The target is a HEAT repeat domain-containing protein from an Acidimicrobiaceae bacterium, and the sequence shown may be one domain of it. HEAT repeats are pairs of helices stacked side by side.

Target sequence: MAGHVGDESSARASLTSDDPPSRCLALGALERLNSLSAPELRTALNDPSASVRRRALEITARRSDVNARCCLTDSDPSVAEAAAFAVGEQLDSEAARALIEMAERHDDALCRESAVAALGVLASSSDVDGEAILGCLIGAMNDKAQIRRRSLLGLFQFDDPQAQKAMEEALVDTDRQVRSIAADLLGVVD

The site lies mostly on helices, with a few loop residues at its edge. It mixes nonpolar side chains (F85, L110, A117, V121, L153, F156, V188) with acidic ones (E81, E89, E113, D159, D184) and basic ones (R149, R150, R176).

The binder is a 64-residue minibinder with an N-terminal loop and two helices that face this site.

Starting binder: MSRSRRRPSSMRRRAREKLAEKLEEHFAEEKKDVEENLEDEEKEDAFERTERDFKFELKMILGG

The two are predicted to dock like this:
Amino acid sequence: MAGHVGDESSARASLTSDDPPSRCLALGALERLNSLSAPELRTALNDPSASVRRRALEITARRSDVNARCCLTDSDPSVAEAAAFAVGEQLDSEAARALIEMAERHDDALCRESAVAALGVLASSSDVDGEAILGCLIGAMNDKAQIRRRSLLGLFQFDDPQAQKAMEEALVDTDRQVRSIAADLLGVVD
Amino acid sequence: MSRSRRRPSSMRRRAREKLAEKLEEHFAEEKKDVEENLEDEEKEDAFERTERDFKFELKMILGG
């Protein structure tokens, strides 16, 4: 087949293919070649195809030169979910408000779960409104079991009586895994 | 009162490692649940999301 330069040129041409799967493959190929530019990645985050936007977010999560914040309000739940993970992976403190909105109001439970997880990671940053995140995580203890479990891990990051109270209440949660996680978290503090 | 046990940053390293072991057990159980309860076409996405989330949780607990 063509050499490295030929592979790069062929992949770059496929970024404008009419076919979304071909555009996804092109993104992956250029990233593997260390040749996907920030402008090209940003264009892909705005692709009309949700599958291309989601693929672009998977790449963006591991990059420092392109942010994922704008995709948190994407109309496609799979894209919004991937954006929540990406901003958490990037430690993007500026995403905290949008993540709180997603965690509290998004219709899709996987989106709410990913937002809660990302907020837990951001909670250790001095650049965020810790009180707002804490309130959101406490409210998430009224959500589905999977979300309650993720919220407990975030609550554990806080040295705060409200977080302590929420974890203690989780000791009698209806879900076995939530009870188990709460007991483990409370058992490791001195 | 033991209320002073609130800050994860003050938690001893051994306690954090024990908590990471507990999360690993949860990860193993979640993988079994995916294998037992989802159709083959859904399993790869579910495994990938489960692994992604586990790594995220480890970073949160271990300070990575």

Structures and outcomes here are computed, not measured: a model builds each interface, and the binding effect is predicted from it. Each candidate is compared with the reference, the best design so far.

## Candidate 1: R3Y

What does an aromatic ring do in place of the charged R3, in the binder's N-terminal loop? The substitution is predicted to be neutral, so the starting design stays the reference. R3 makes no lasting contact with the target. Y3 rests against the target's D160, and the nearby binder residue R6 gains contact with S124. These additions, at the rim of the site, seem to add little.

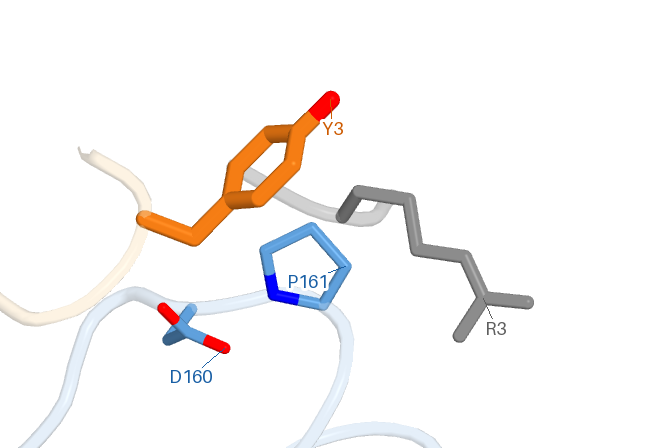
R3Y in close-up, with the old side chain gray, the new one orange and the target's D160 and P161 blue; the old binder is laid onto the new pose. Here and below, any dashes link polar atoms that lie close in one sampled model; the discussion ignores those that don't recur across predictions.

## Candidate 2: R3M

Does a flexible, nonpolar side chain at the same loop position fare differently? Predicted affinity is essentially unchanged, and the reference stands. Neither R3 nor M3 holds on to any target residue, which probably explains why the exchange matters so little.

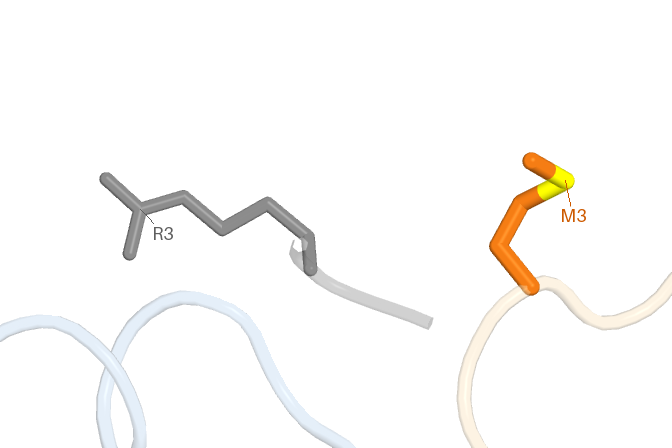
R3M in close-up, the old binder laid onto the new pose, with no target residue close enough to be drawn.

## Candidate 3: F56I

Can isoleucine, smaller and not aromatic, replace F56 in the binder's second helix? The substitution is predicted to be deleterious, and the reference is kept. F56 sits among the target's F85, G88, E89, A117 and V121. With I56, the model settles on no arrangement it trusts, so the new contacts cannot be read and the cause of the loss stays open.

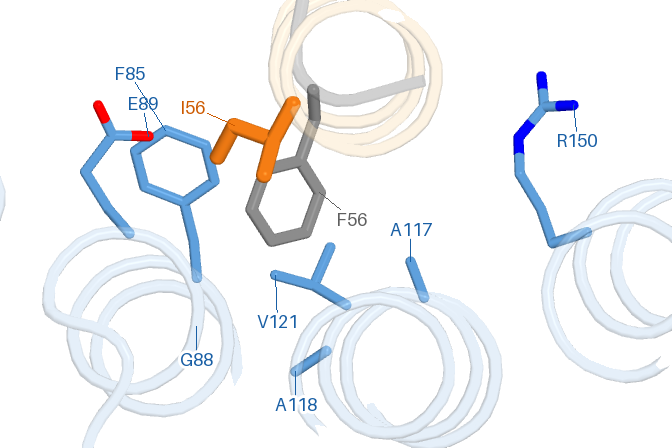
F56I in close-up, with the target's F85, G88, E89, A117, A118, V121 and R150.

## Candidate 4: D53M

In the second helix, what follows from trading the negative charge of D53 for a long nonpolar side chain? Predicted affinity increases by a large margin, and D53M becomes part of the new reference. D53 pairs with the target's R150 but also sits near E113, which carries the same negative charge. M53 gives up the salt bridge and touches F85, E113, S114, A117 and R150. Easing the repulsion from E113 while gaining nonpolar contact may account for the benefit, though other contacts shift too: E30 and R49 gain salt bridges with R149 and E81, while R52 loses its own with E81.

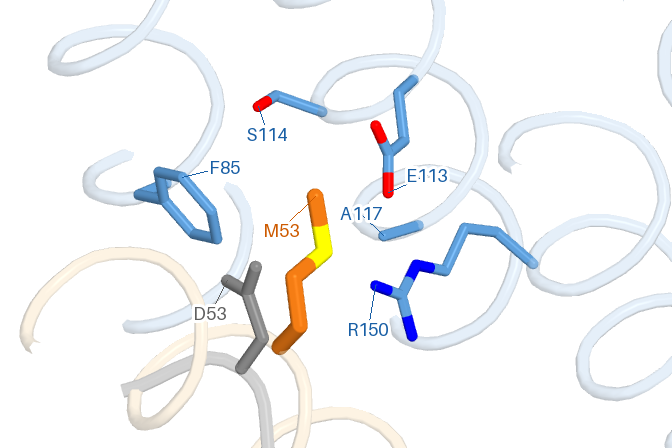
D53M in close-up, with the target's F85, E113, S114, A117 and R150.

## Candidate 5: E57D

Does it matter if the acid at position 57, also in the second helix, is one carbon shorter? This candidate is predicted to be neutral, and the reference does not change. E57 forms salt bridges with the target's R149 and R150 and lies against L153. D57 keeps R150 and L153 but gives up R149, and the binder's E30 loses its salt bridge with R149 as well. The negative charge survives beside R150, which may be why so little changes.

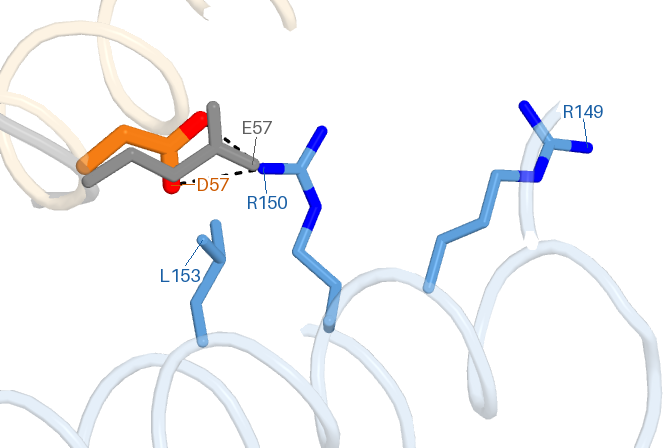
E57D in close-up, with the target's R149, R150 and L153.

## Candidate 6: R49H

How does histidine do in place of R49, near the start of the second helix's contact surface? It is predicted to be beneficial, and H49 joins M53 in the new reference. R49 has salt bridges with the target's E81 and E113 and touches F85 and L110, but it also lies near the like-charged R150. H49 hydrogen-bonds to both acids and keeps its contact with L110. A smaller side chain that still satisfies the acids, without the crowding of positive charge near R150, is a plausible reason. Elsewhere, R52 regains a salt bridge with E81.

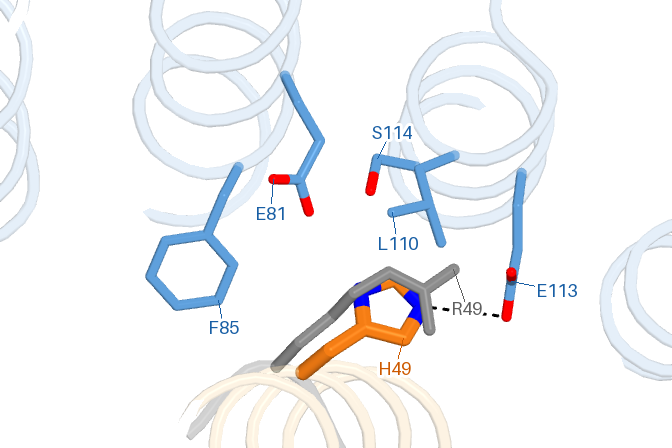
R49H in close-up, with the target's E81, F85, L110, E113 and S114.

## Candidate 7: F56N

What if F56 becomes asparagine, which is polar as well as smaller? The prediction is neutral, so the reference remains as it was. F56 touches F85, G88, E89, A117, A118 and V121 on the target, and N56 keeps only F85, A117 and V121. Around it, M53 gains contact with E113 and K59 with L91, while K59 loses its salt bridge with E89. The contacts do not show why so reduced a footprint costs nothing in the prediction; the neighbors' shifts may compensate.

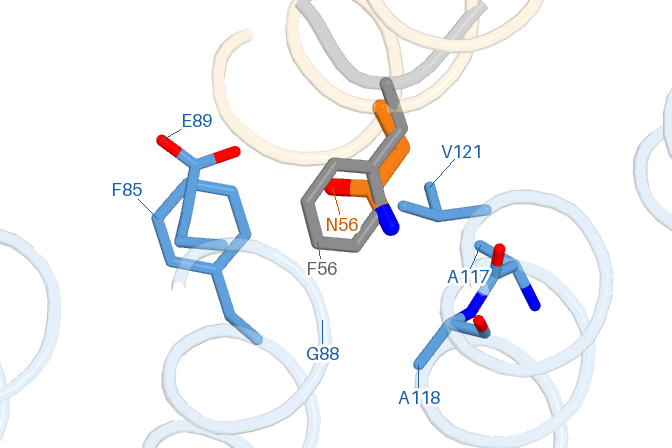
F56N in close-up, with the target's F85, G88, E89, A117, A118 and V121.

## Candidate 8: K22Y

Can tyrosine stand in for K22 in the binder's first helix? Predicted affinity decreases, and the reference is retained. Both side chains touch the target's D184, but tyrosine lacks the positive charge that suits an acid, a likely part of the loss. The loop also shifts: R6 loses its hydrogen bonds to the backbone of A123 and V128, along with its contact with F158.

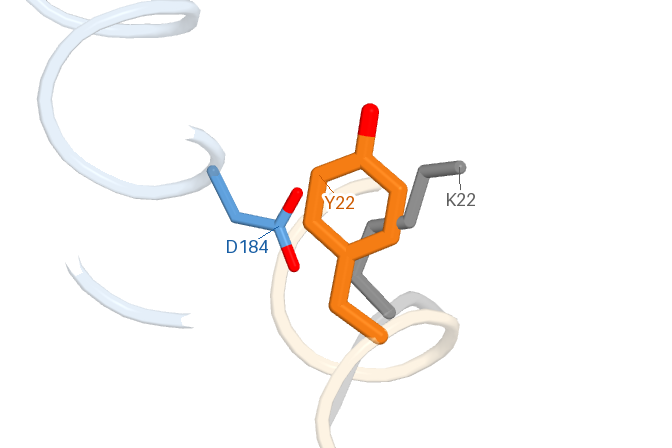
K22Y in close-up, with the target's D184.

## Candidate 9: S4K

Would a positive charge at S4, in the N-terminal loop, help beside the target's acidic loop? It is predicted to be neutral, leaving the reference in place. S4 only grazes D160, whereas K4 lies against D159. Any gain from placing lysine near an acid may be offset by what the neighbors lose: R5 its backbone pairing with D159, and R6 a hydrogen bond to the backbone of V128.

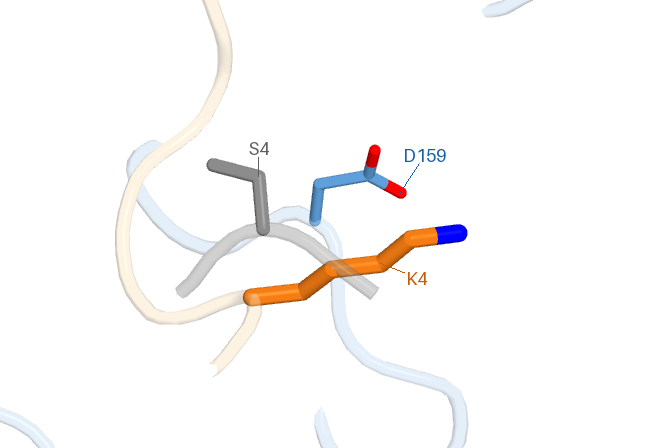
S4K in close-up, with the target's D159.

## Candidate 10: L19A

How much of the leucine side chain at position 19, in the first helix, is needed? The substitution is predicted to be deleterious, and the reference holds. L19 fills a patch formed by the target's F156, D184, L185 and V188; A19 makes only faint contact with L185 and V188. Lost nonpolar bulk is the likely reason, although R6 and R7 in the loop also drop hydrogen bonds to the target's backbone.

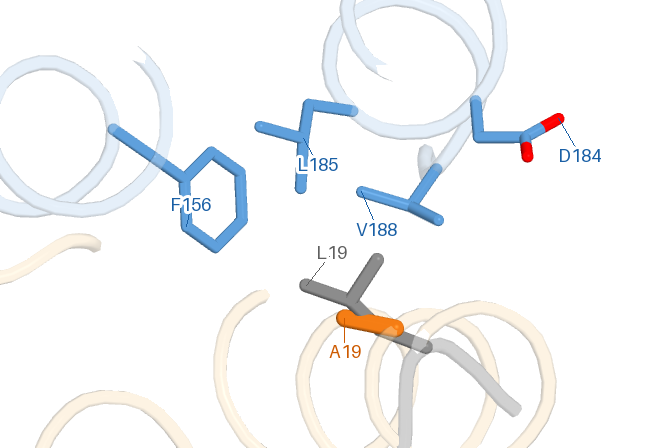
L19A in close-up, with the target's F156, D184, L185 and V188.

## Candidate 11: H49N

Can asparagine, another polar side chain, do the work of H49? Predicted affinity falls, and H49 stays in the reference. H49 hydrogen-bonds to the target's E81 and E113 and rests on L110. N49 is near the same residues but touches them only lightly, with neither hydrogen bond formed. The shorter side chain probably engages the two acids less well.

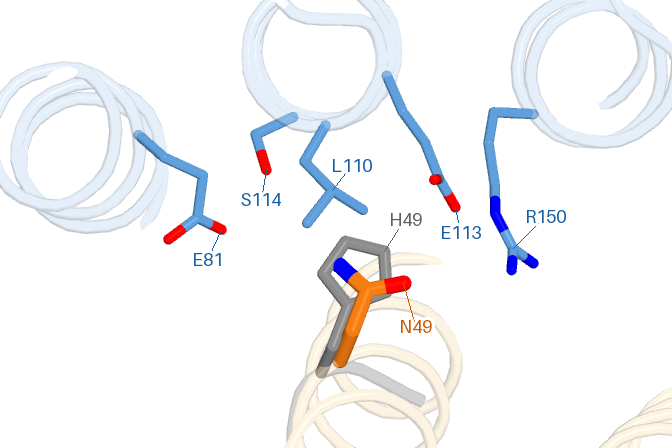
H49N in close-up, with the target's E81, L110, E113, S114 and R150.

## Candidate 12: F27Y

What does adding a hydroxyl group to F27, in the first helix, change? Very little: the candidate is predicted to be neutral, and the reference is unaltered. F27 has only a passing contact with the target's R149, and Y27 has none that lasts. With so little at stake in either form, a flat result is unsurprising.

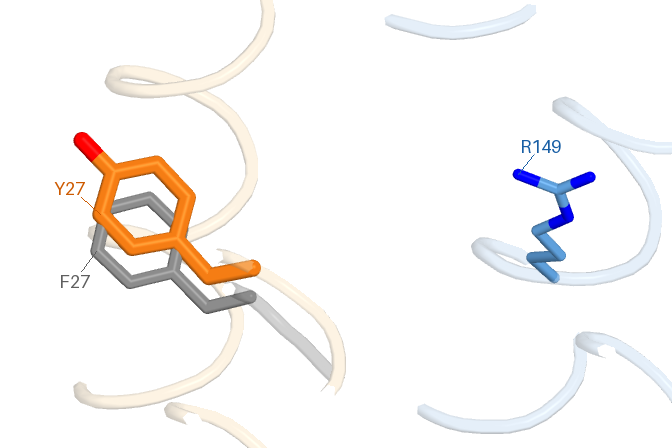
F27Y in close-up, with the target's R149.

## Candidate 13: E57A

What if position 57 loses its charge altogether and becomes alanine? The substitution is predicted to be beneficial, and A57 enters the new reference. E57 holds salt bridges with the target's R149 and R150 and touches L153; A57 keeps just a slight contact with L153. Lost salt bridges would not suggest a gain. Elsewhere F27 gains contact with R150, K59 with V121, and M60 a hydrogen bond from its backbone to Q157, but H49 loses its hydrogen bond to E81. The contacts leave the improvement without a clear explanation.

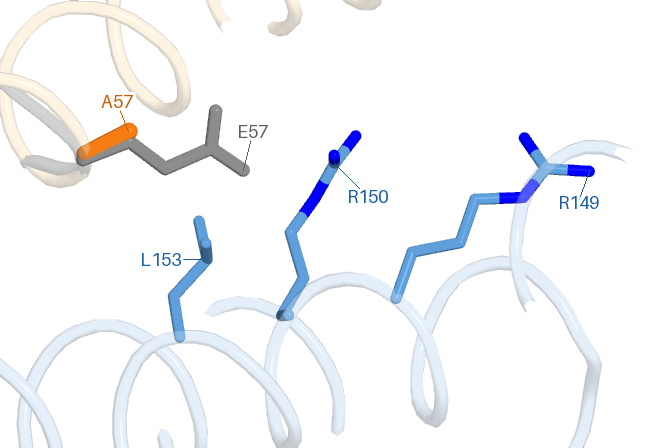
E57A in close-up, with the target's R149, R150 and L153.

## Candidate 14: S4N

Does a larger polar side chain at S4 find more to hold? It is predicted to be neutral, and the reference carries on. S4 touches the target's E131 and F158, while N4 keeps no lasting contact. K59 gains a hydrogen bond to the backbone of E89, and M60 loses the one from its backbone to Q157. The loop contact appears to be worth little.

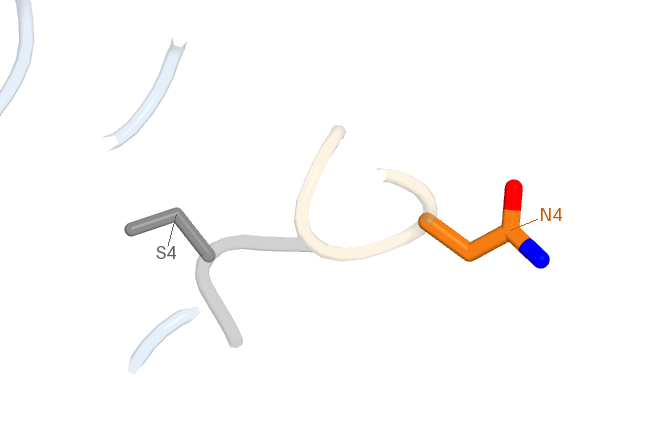
S4N in close-up, the old binder laid onto the new pose, with no target residue close enough to be drawn.

## Candidate 15: L23D

Can the first helix accept a negative charge where L23 sits? This is predicted to be deleterious, so L23 remains in the reference. L23 lies against the target's L153, and D23 scarcely meets it. A charged side chain is a poor match for a nonpolar leucine, which probably explains the loss, even though H49 regains its hydrogen bond to E81.

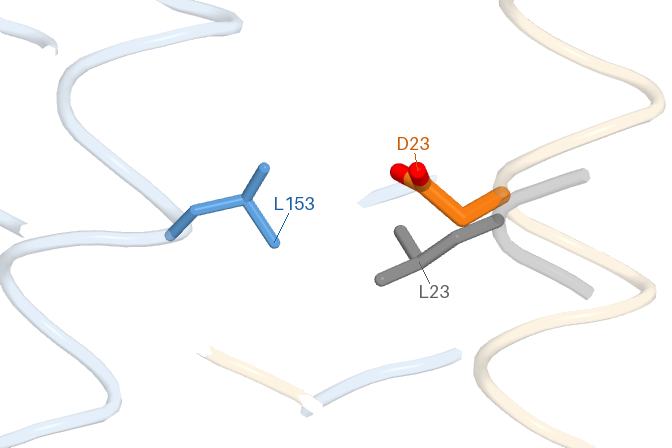
L23D in close-up, with the target's L153.

## Candidate 16: E30L

What does a nonpolar side chain do in place of E30, farther along the first helix? Predicted affinity decreases, and the reference is unchanged. E30 forms salt bridges with the target's R149 and R150; L30 has only a weak contact with R150. Losing a negative charge opposite two arginines is the likely cause, though H26 also loses its contacts with S180 and D184.

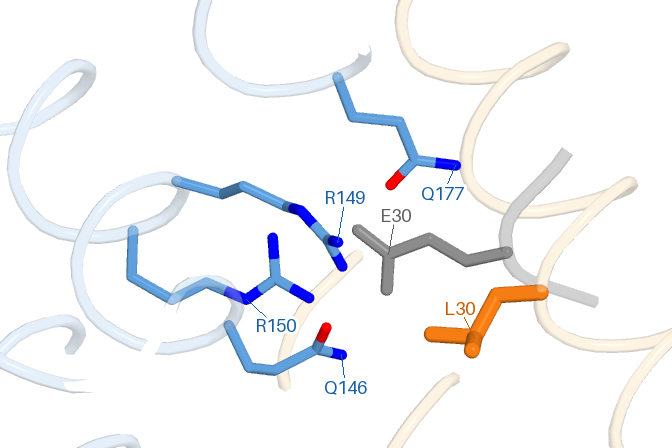
E30L in close-up, with the target's Q146, R149, R150 and Q177.

## Candidate 17: H26F

Can phenylalanine replace H26, in the middle of the first helix? The prediction is neutral, and the reference stays. H26 touches the target's S180 and I181 and hydrogen-bonds to D184. F26 gives up that bond, keeps S180 and I181, and adds Q177. The extra contact may balance the lost bond, while R6 gains and L19 loses contact with F156.

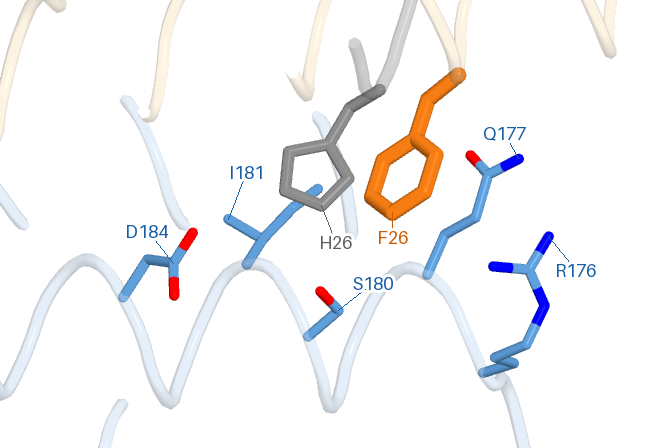
H26F in close-up, with the target's R176, Q177, S180, I181 and D184.

## The design that results

The overall best is the reference set by E57A, which carries D53M, R49H and E57A together. Its predicted affinity is far above that of the starting design, and its modelled interface is confident.

Final binder: MSRSRRRPSSMRRRAREKLAEKLEEHFAEEKKDVEENLEDEEKEDAFEHTERMFKFALKMILGG

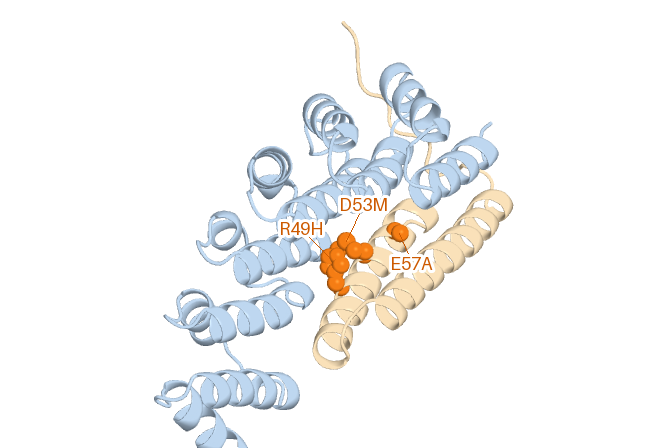
The whole final complex, with the target pale blue, the binder pale orange and the side chains that differ from the start shown as orange spheres.

## What this target wants from a binder

The predictions favor a nonpolar face on the first helix: leucine at 19, against F156, L185 and V188, and leucine at 23, against L153. Cutting the first to alanine or charging the second is predicted to hurt. The same helix benefits from charges that oppose the target's, with lysine at 22 near D184 and glutamate at 30 facing R149 and R150.

On the second helix, position 53 favors methionine over an acid beside E113. Position 49 favors histidine, which can reach E81 and E113, over both arginine and asparagine. At 57, aspartate does as well as glutamate and alanine does better, so a salt bridge to R150 is not always worth keeping; why it matters at 30 but not at 57 is unclear. Position 56 is also unsettled, since isoleucine is predicted to hurt but asparagine is not.

Positions 3, 4, 26 and 27 tolerate the substitutions tried, so they offer freedom but no demonstrated gain. R52, K55, K59 and M60 make modelled contacts in the final design, but no substitution tests them directly. Above all, avoid a negative charge near E113, lost nonpolar bulk at 19, and a charge against L153.